# Mutating a nanobody against a Bacillales DUF309 protein

The target was a DUF309 domain-containing protein from Bacillales, possibly just one domain of the full protein.

Target sequence: MKSSYHPLYVEFFKCYHREEYWEAHEVLEELWQTQRENDFYHGLIQIAAIMHQLKRGKVRGARKLADSAFRYLTPFAPSKDGVAVDEVLAWLKKCLELLPEGIEKMDPGKVEQLGIGTCRLPAL

The site comprised two largely helical stretches of the target: Ser3 to Leu8, near the N terminus, and a glutamate-rich segment from Glu23 to Glu37.

The binder was a 122-residue nanobody with this starting sequence: EVQLLESGGGEVQPGGSLRLSCAASGFTFSSYYMSWYRQAPGKQREWVSTIDYDGLTFYAESVKGRFTISRDNAKNTLYLQMSSLRAEDTAVYYCAKLGIRRGRRKRYKISWGQGTLVTVKP

The two are predicted to dock like this:
Amino acid sequence: MKSSYHPLYVEFFKCYHREEYWEAHEVLEELWQTQRENDFYHGLIQIAAIMHQLKRGKVRGARKLADSAFRYLTPFAPSKDGVAVDEVLAWLKKCLELLPEGIEKMDPGKVEQLGIGTCRLPAL
Amino acid sequence: EVQLLESGGGEVQPGGSLRLSCAASGFTFSSYYMSWYRQAPGKQREWVSTIDYDGLTFYAESVKGRFTISRDNAKNTLYLQMSSLRAEDTAVYYCAKLGIRRGRRKRYKISWGQGTLVTVKP
């Protein structure tokens, strides 16, 4: 017997693992708009948005999204629908600790040097 | 222009069955994921079931074992066979074309039908 996830939920992870973060955001945003009270989807959308911002050196935006995503995802710890939420929350704390305050943008190569890495999400 | 037209809704007693149909036009039906959603009064739209372009099926937990989604690509028609109906299944049921198709796309948009009402009498 096979457990089913919504196909847009599955497609979000496929896009995410191809590093297509804007596309991942769009896919899950479309699903979320049919279930706007779903804070879990909302938080995952923000994970993709953080990755998109980090690749562009947008550190202020990434910090704001990390704070918001932490709040949306906290109720779903330790895990939900194949996602290790506690690990995602730990990664978000790392973003809030390492991303500099007081600047909007920095060189993407220097963002990489901060050691934040990629938020790990499941392959579904 | 994408057009989705649902039919087969009606009134039924608890424990009864209905079969919904969705006639599709304006796109290559066989290339897309197709879904049923429903919306009860005062509630958000809820996912019911999806069938992919290869016939693999997905169900929300609330309907698993009671509803069966299927498609007939020769007739460009999506079906939902509903059994063991309950009062909680009362809703307008919507046919949807998902943005997921055979091959890759940059945009993921859901196209919606106008809906068909299913009423399960108390």

Residues are numbered sequentially along each chain, not by an antibody scheme. Nothing here was measured; every structure and outcome is a computed prediction.

At the start, the binder's Tyr33, Trp47 and Thr50 gathered around target Pro7, its Tyr37 hydrogen-bonded to target His6, and its Trp112 rested against target Thr34. CDR3, the third binding loop, reached target Leu8, Glu11, Val27 and Glu30. Each variant was made from the best design so far, called the template.

1. When it came to T50I+Y59Q, predicted binding got far worse. In the template's CDR2, Thr50 had rested against target Pro7 and Tyr59 had grazed target Ser4. The variant could not be placed reliably on the target, and because the mutations came together, neither could be blamed alone.

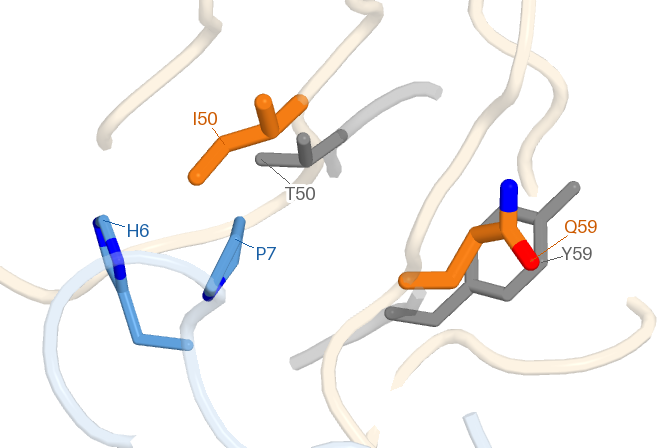
T50I+Y59Q is shown with target His6 and Pro7, with old side chains in gray, new ones in orange and target residues in blue. Dashes in these pictures mark polar contacts in a single prediction; the text goes by what most predictions agree on, which may be fewer bonds.

2. As for Y108F, the nanobody was predicted to bind about as well as before. Tyr108 in CDR3 had lain against target Glu11 and Val27, whereas phenylalanine, which lacks the hydroxyl, made no lasting contact. Those contacts therefore seemed to contribute little. The template kept its tyrosine.

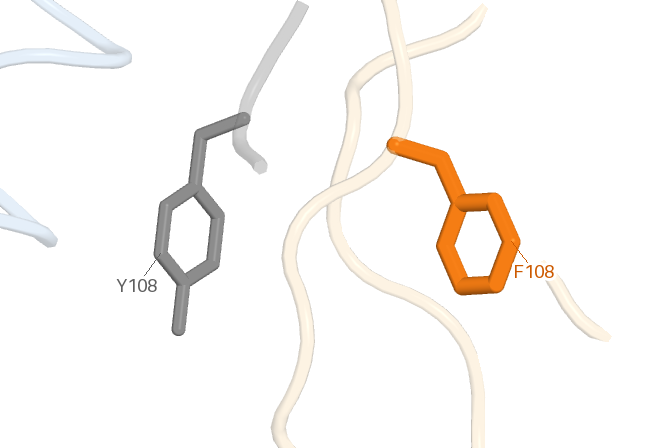
Y108F is shown with the old binder laid onto the new pose and no target residue near enough to draw.

3. Per the model, K106T probably lowered affinity. Lys106 in CDR3 had only brushed target Glu23, and the threonine variant had no dependable pose. Losing a positive charge near an acidic helix may have mattered, but so faint a contact did not establish the cause.

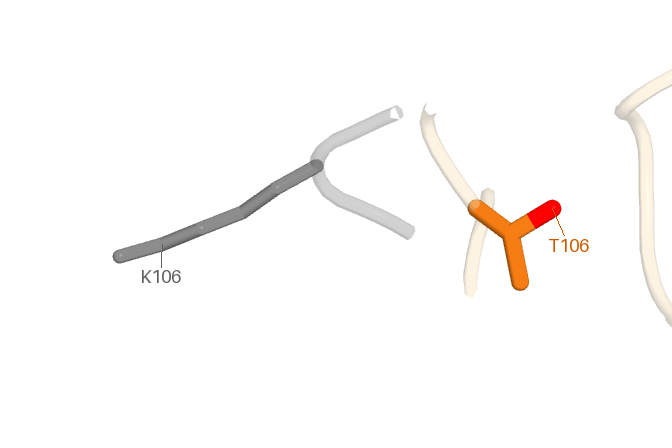
K106T is shown laid onto the earlier design's pose, with no target residue in drawing range.

4. R104G left predicted affinity essentially as it was. Neither arginine nor glycine at this CDR3 position held a steady contact with the target, which suggested that not every positive charge in the loop was needed. The mutation was not carried forward.

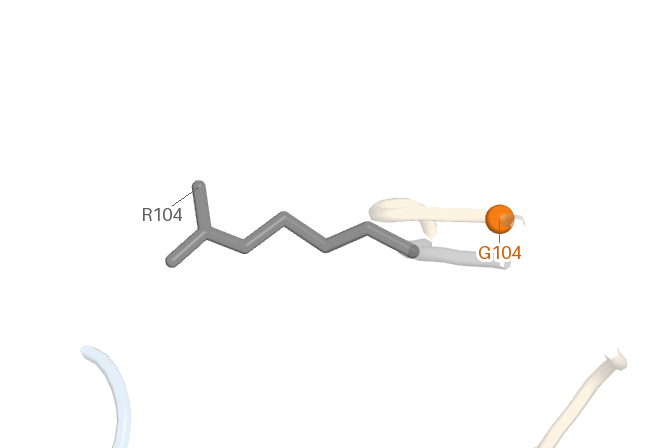
R104G is shown with the old binder laid onto the new pose and no target residue close enough to include.

5. When it came to T50Y, modelled binding got much worse. The binder's Thr50 had sat against target Pro7, but with tyrosine there, no convincing complex emerged. This mutation stood alone, so position 50 itself was sensitive, plausibly because an aromatic ring needs much more room than threonine.

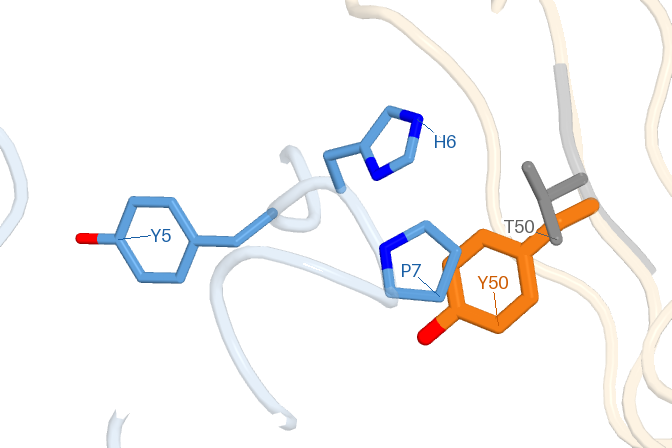
T50Y is shown with target Tyr5, His6 and Pro7.

6. As for I100V, the nanobody ended up with far better predicted binding. Ile100 in CDR3 had leaned on target Leu8; valine, one carbon smaller, instead made a backbone hydrogen bond to target Glu30. Elsewhere, binder Tyr37 gained a hydrogen bond to target Thr34, binder Arg45 gained one to that residue's backbone, and binder Arg107 formed a salt bridge with target Glu23. The smaller side chain may have let the whole binder settle more favorably. This variant became the template.

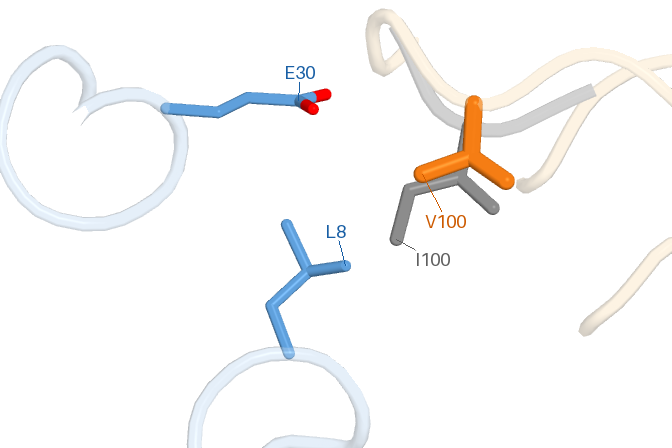
I100V is shown with target Leu8 and Glu30, the old binder laid onto the new pose.

7. According to the model, T50L probably lowered affinity sharply. Leucine still met target Pro7, as threonine had, but the binder's Tyr33 lost its contact with that proline while its Trp47 gained one. The longer side chain apparently rearranged the packing around Pro7, so keeping the local contact was not enough.

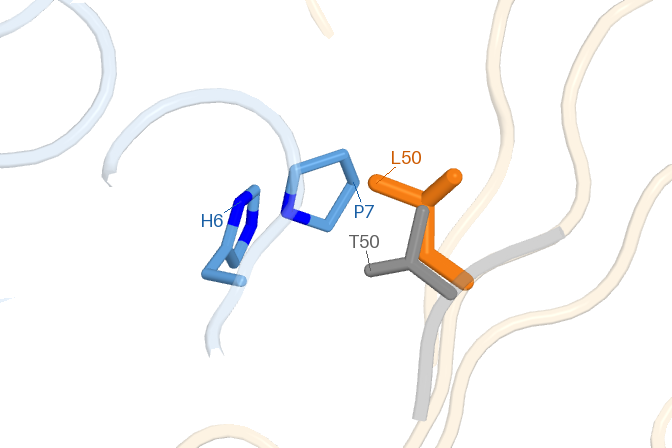
T50L is shown with target His6 and Pro7.

8. T50F greatly weakened predicted affinity. Where the binder's Thr50 had fitted against target Pro7, phenylalanine left no trustworthy pose. Every replacement tried here was larger than threonine, which pointed to limited space, although a role for threonine's own hydroxyl could not be excluded.

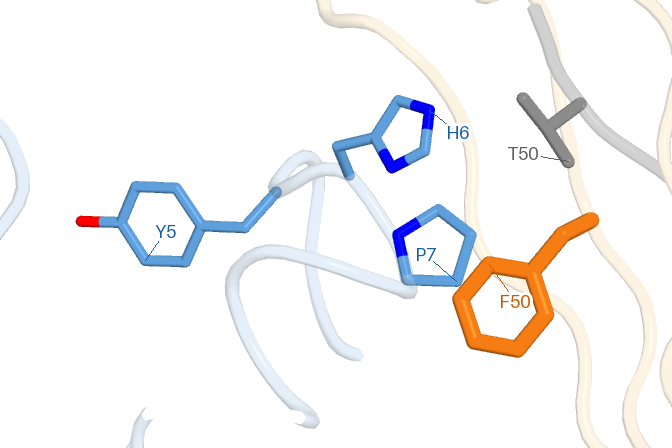
T50F is shown with target Tyr5, His6 and Pro7.

9. With Y33E, computed binding got far worse. Tyr33 in CDR1 had lain against target Pro7, and the glutamate variant could not be positioned with confidence. Aromatic rings pair well with proline, so a charged carboxylate was probably a poor substitute beside this nonpolar ring.

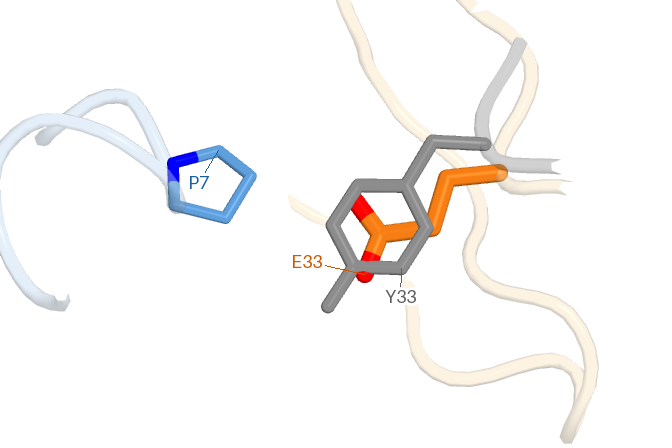
Y33E is shown with target Pro7.

10. As for G99E, the nanobody was expected to bind much less well. This CDR3 position kept its backbone hydrogen bond to target Glu30, but the salt bridge between binder Arg107 and target Glu23 disappeared. The acidic helix may have repelled the new charge, or the loop may have needed glycine's flexibility.

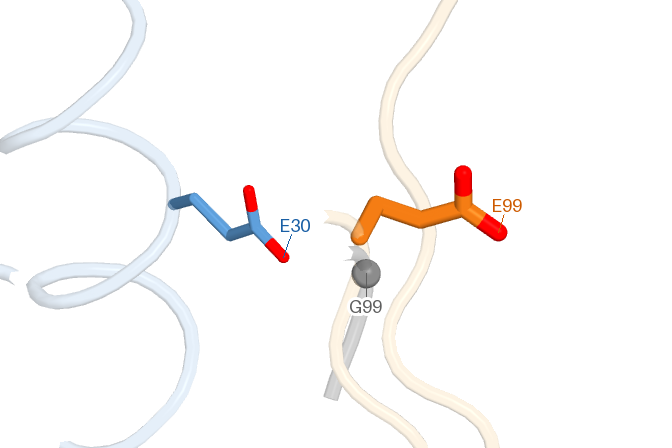
G99E is shown with target Glu30.

11. Per the model, Y59T+K109T probably boosted affinity. Tyr59 in CDR2 had only skimmed target Ser4, whereas Thr59 made a backbone-to-backbone hydrogen bond with target Ser3. Position 109 in CDR3 had no stable contact before or after, and binder Arg45 lost its bond to the backbone of target Thr34. The new backbone pairing offered a plausible explanation, but neither mutation was tested alone. Both entered the template.

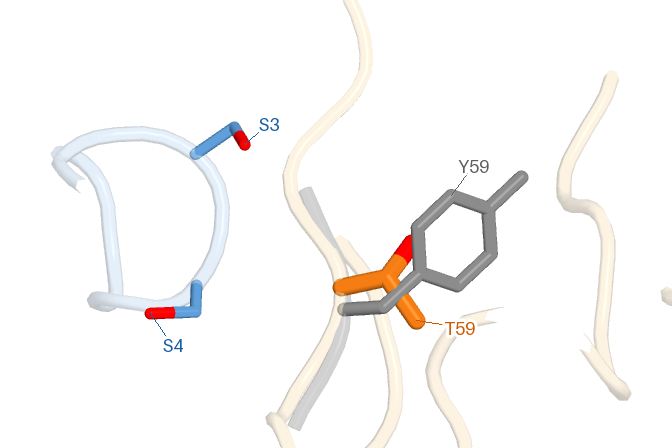
Y59T is shown with target Ser3 and Ser4.

12. S35Y weakened modelled affinity by a wide margin. Ser35 in CDR1 had scarcely reached target His6, and tyrosine pressed against it. Binder Leu98 gained contacts with target Glu30 and Thr34, but binder Ile110 moved from target Glu30 to Gln33, and binder Arg107 lost the salt bridge it made with Glu30 in this template. The extra bulk seemed to buy packing at the expense of CDR3's arrangement.

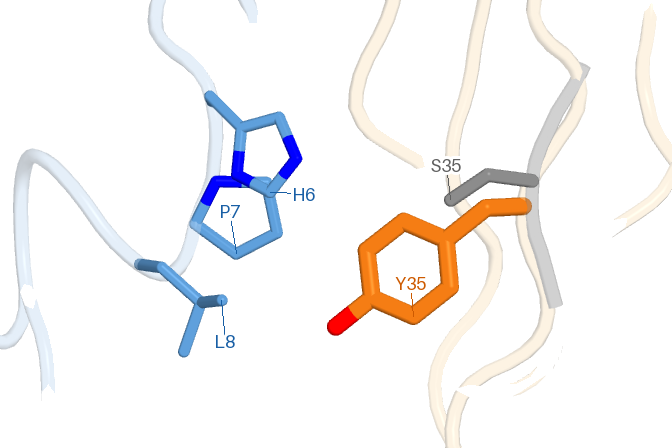
S35Y is shown with target His6, Pro7 and Leu8.

13. When it came to S35Q, predicted binding got far worse. Glutamine turned serine's faint contact with target His6 into a hydrogen bond, but the pose shifted. The binder's Gln44, Trp47 and Lys64 gained contacts with target Gln35, Pro7 and Ser4, respectively. Meanwhile, its Tyr37 lost a hydrogen bond to target Thr34, and its Gly99 and Arg107 lost their bonds to target Glu30. Both replacements suggested that binder position 35 needed to stay small.

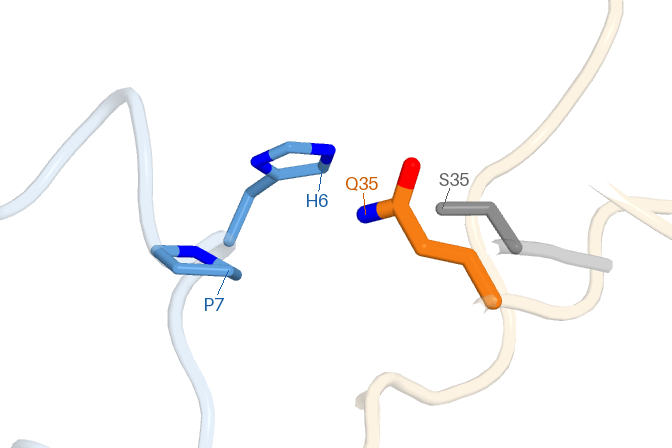
S35Q is shown with target His6 and Pro7.

14. As for R107E, the nanobody ended up binding far worse in the prediction. Arg107 in CDR3 had formed salt bridges with target Glu23 and Glu30, while glutamate found no steady partner, probably because like charges repel. Binder Tyr37 also lost its hydrogen bond to target Thr34. New packing of binder Trp47 against target Pro7 and binder Tyr108 against target Glu26 did not compensate.

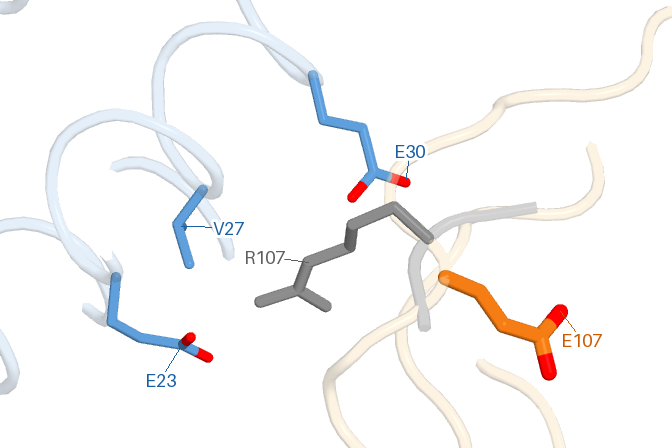
R107E is shown with target Glu23, Val27 and Glu30.

15. By the model's estimate, V100I probably lowered affinity. In this template, Val100 made only glancing contact with target Leu8 and Glu30, and restoring isoleucine restored the packing against Leu8. Valine had now beaten isoleucine in two backgrounds, which suggested that compactness mattered more here than added hydrophobic contact.

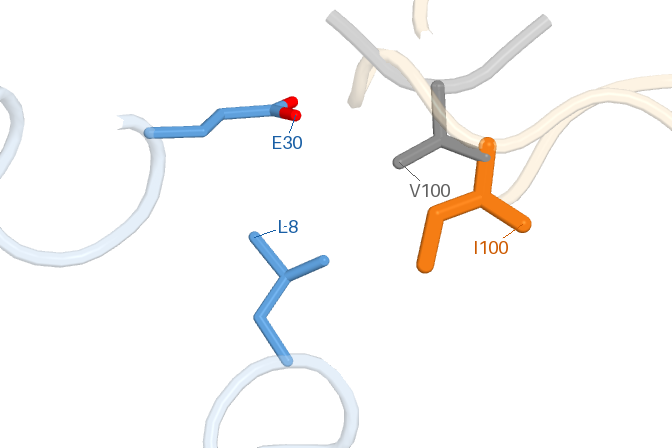
V100I is shown with target Leu8 and Glu30.

16. L98V substantially weakened computed affinity. Leu98 in CDR3 had lightly touched target His6, Glu30 and Thr34, and valine touched Leu8 and Glu30 just as lightly. Those contacts hardly explained so large a drop. However, binder Arg107 lost its salt bridge to target Glu30, so leucine may have helped hold the loop in shape.

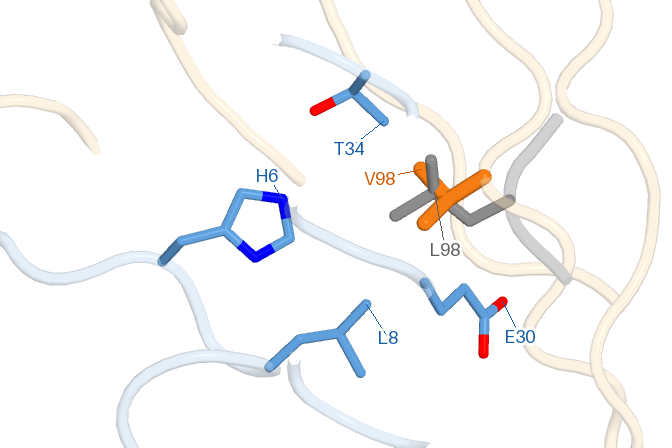
L98V is shown with target His6, Leu8, Glu30 and Thr34.

17. With V100T, predicted binding got better. Valine had merely grazed target Leu8 and Glu30, but threonine hydrogen-bonded to Glu30 through both its backbone and its side chain. Binder Arg107 also gained packing against that glutamate. Threonine is close to valine in shape, with a hydroxyl replacing a methyl, so it probably kept the fit while offering the carboxylate a donor. This variant became the template.

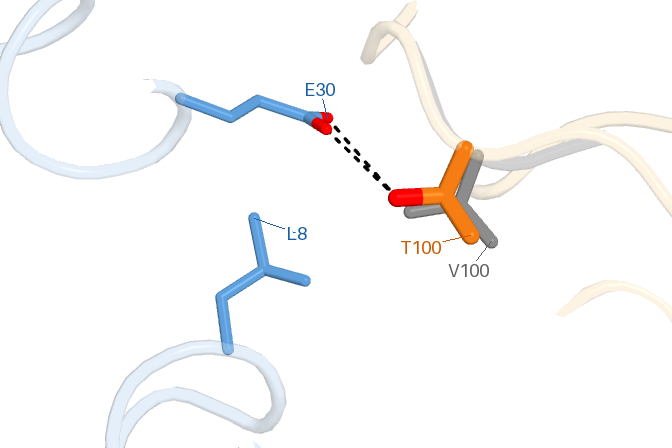
V100T is shown with target Leu8 and Glu30.

18. As for F58W+R105G, the nanobody was predicted to bind worse. Phe58 in CDR2 had rested on target Pro7, and tryptophan kept that contact while also reaching target Ser3. In CDR3, glycine gave up the marginal contact that Arg105 had made with target Glu23. The larger ring, the lost charge or a looser loop could each have been responsible, and neither mutation was kept.

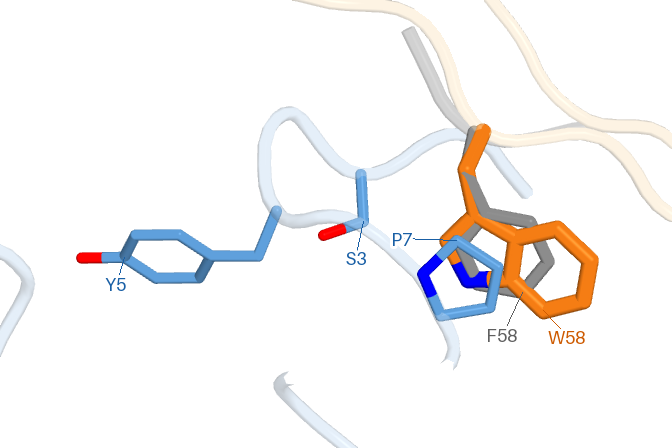
F58W is shown with target Ser3, Tyr5 and Pro7.

The best design overall was variant 17, which differed from the start by Y59T+I100T+K109T. It was predicted to bind far better than the starting nanobody, and its interface was modelled with confidence.

Final sequence: EVQLLESGGGEVQPGGSLRLSCAASGFTFSSYYMSWYRQAPGKQREWVSTIDYDGLTFTAESVKGRFTISRDNAKNTLYLQMSSLRAEDTAVYYCAKLGTRRGRRKRYTISWGQGTLVTVKP

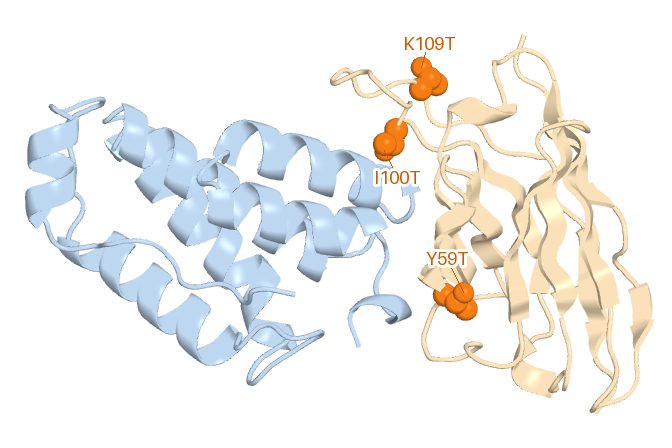
The whole final complex is shown with the target in pale blue, the binder in pale orange and the side chains that differ from the start as orange spheres.

At the target's N-terminal stretch, the predictions favored aromatic side chains alongside small ones. The binder's Tyr33, Phe58 and compact Thr50 surrounded target Pro7, its Trp47 covered target Ser4 to His6, and its position 35 did best as serine. Binder Thr59 paired its backbone with target Ser3, although its benefit was seen only together with K109T. Binder Glu61 and Lys64 added hydrogen bonds to target Ser4.

Along the acidic stretch, the predictions favored hydrogen-bond donors and a well-placed positive charge. Target Glu30 was the focus, engaged by the binder's Gly99 backbone, a small hydroxyl-bearing Thr100, a salt-bridging Arg107 and a nonpolar Ile110, with Leu98 perhaps supporting the loop. The binder's framework residues Tyr37, Gln44, Arg45 and Trp112 held the patch formed by target Thr34, Gln35 and Glu37, though none of them was varied.

The predictions argued against larger side chains at binder positions 35 and 50, isoleucine at 100, valine at 98, threonine at 106, and glutamate at 33, 99 or 107. Added contact alone was a poor guide: the favored designs preserved the fit around target Pro7 while giving target Glu30 polar partners.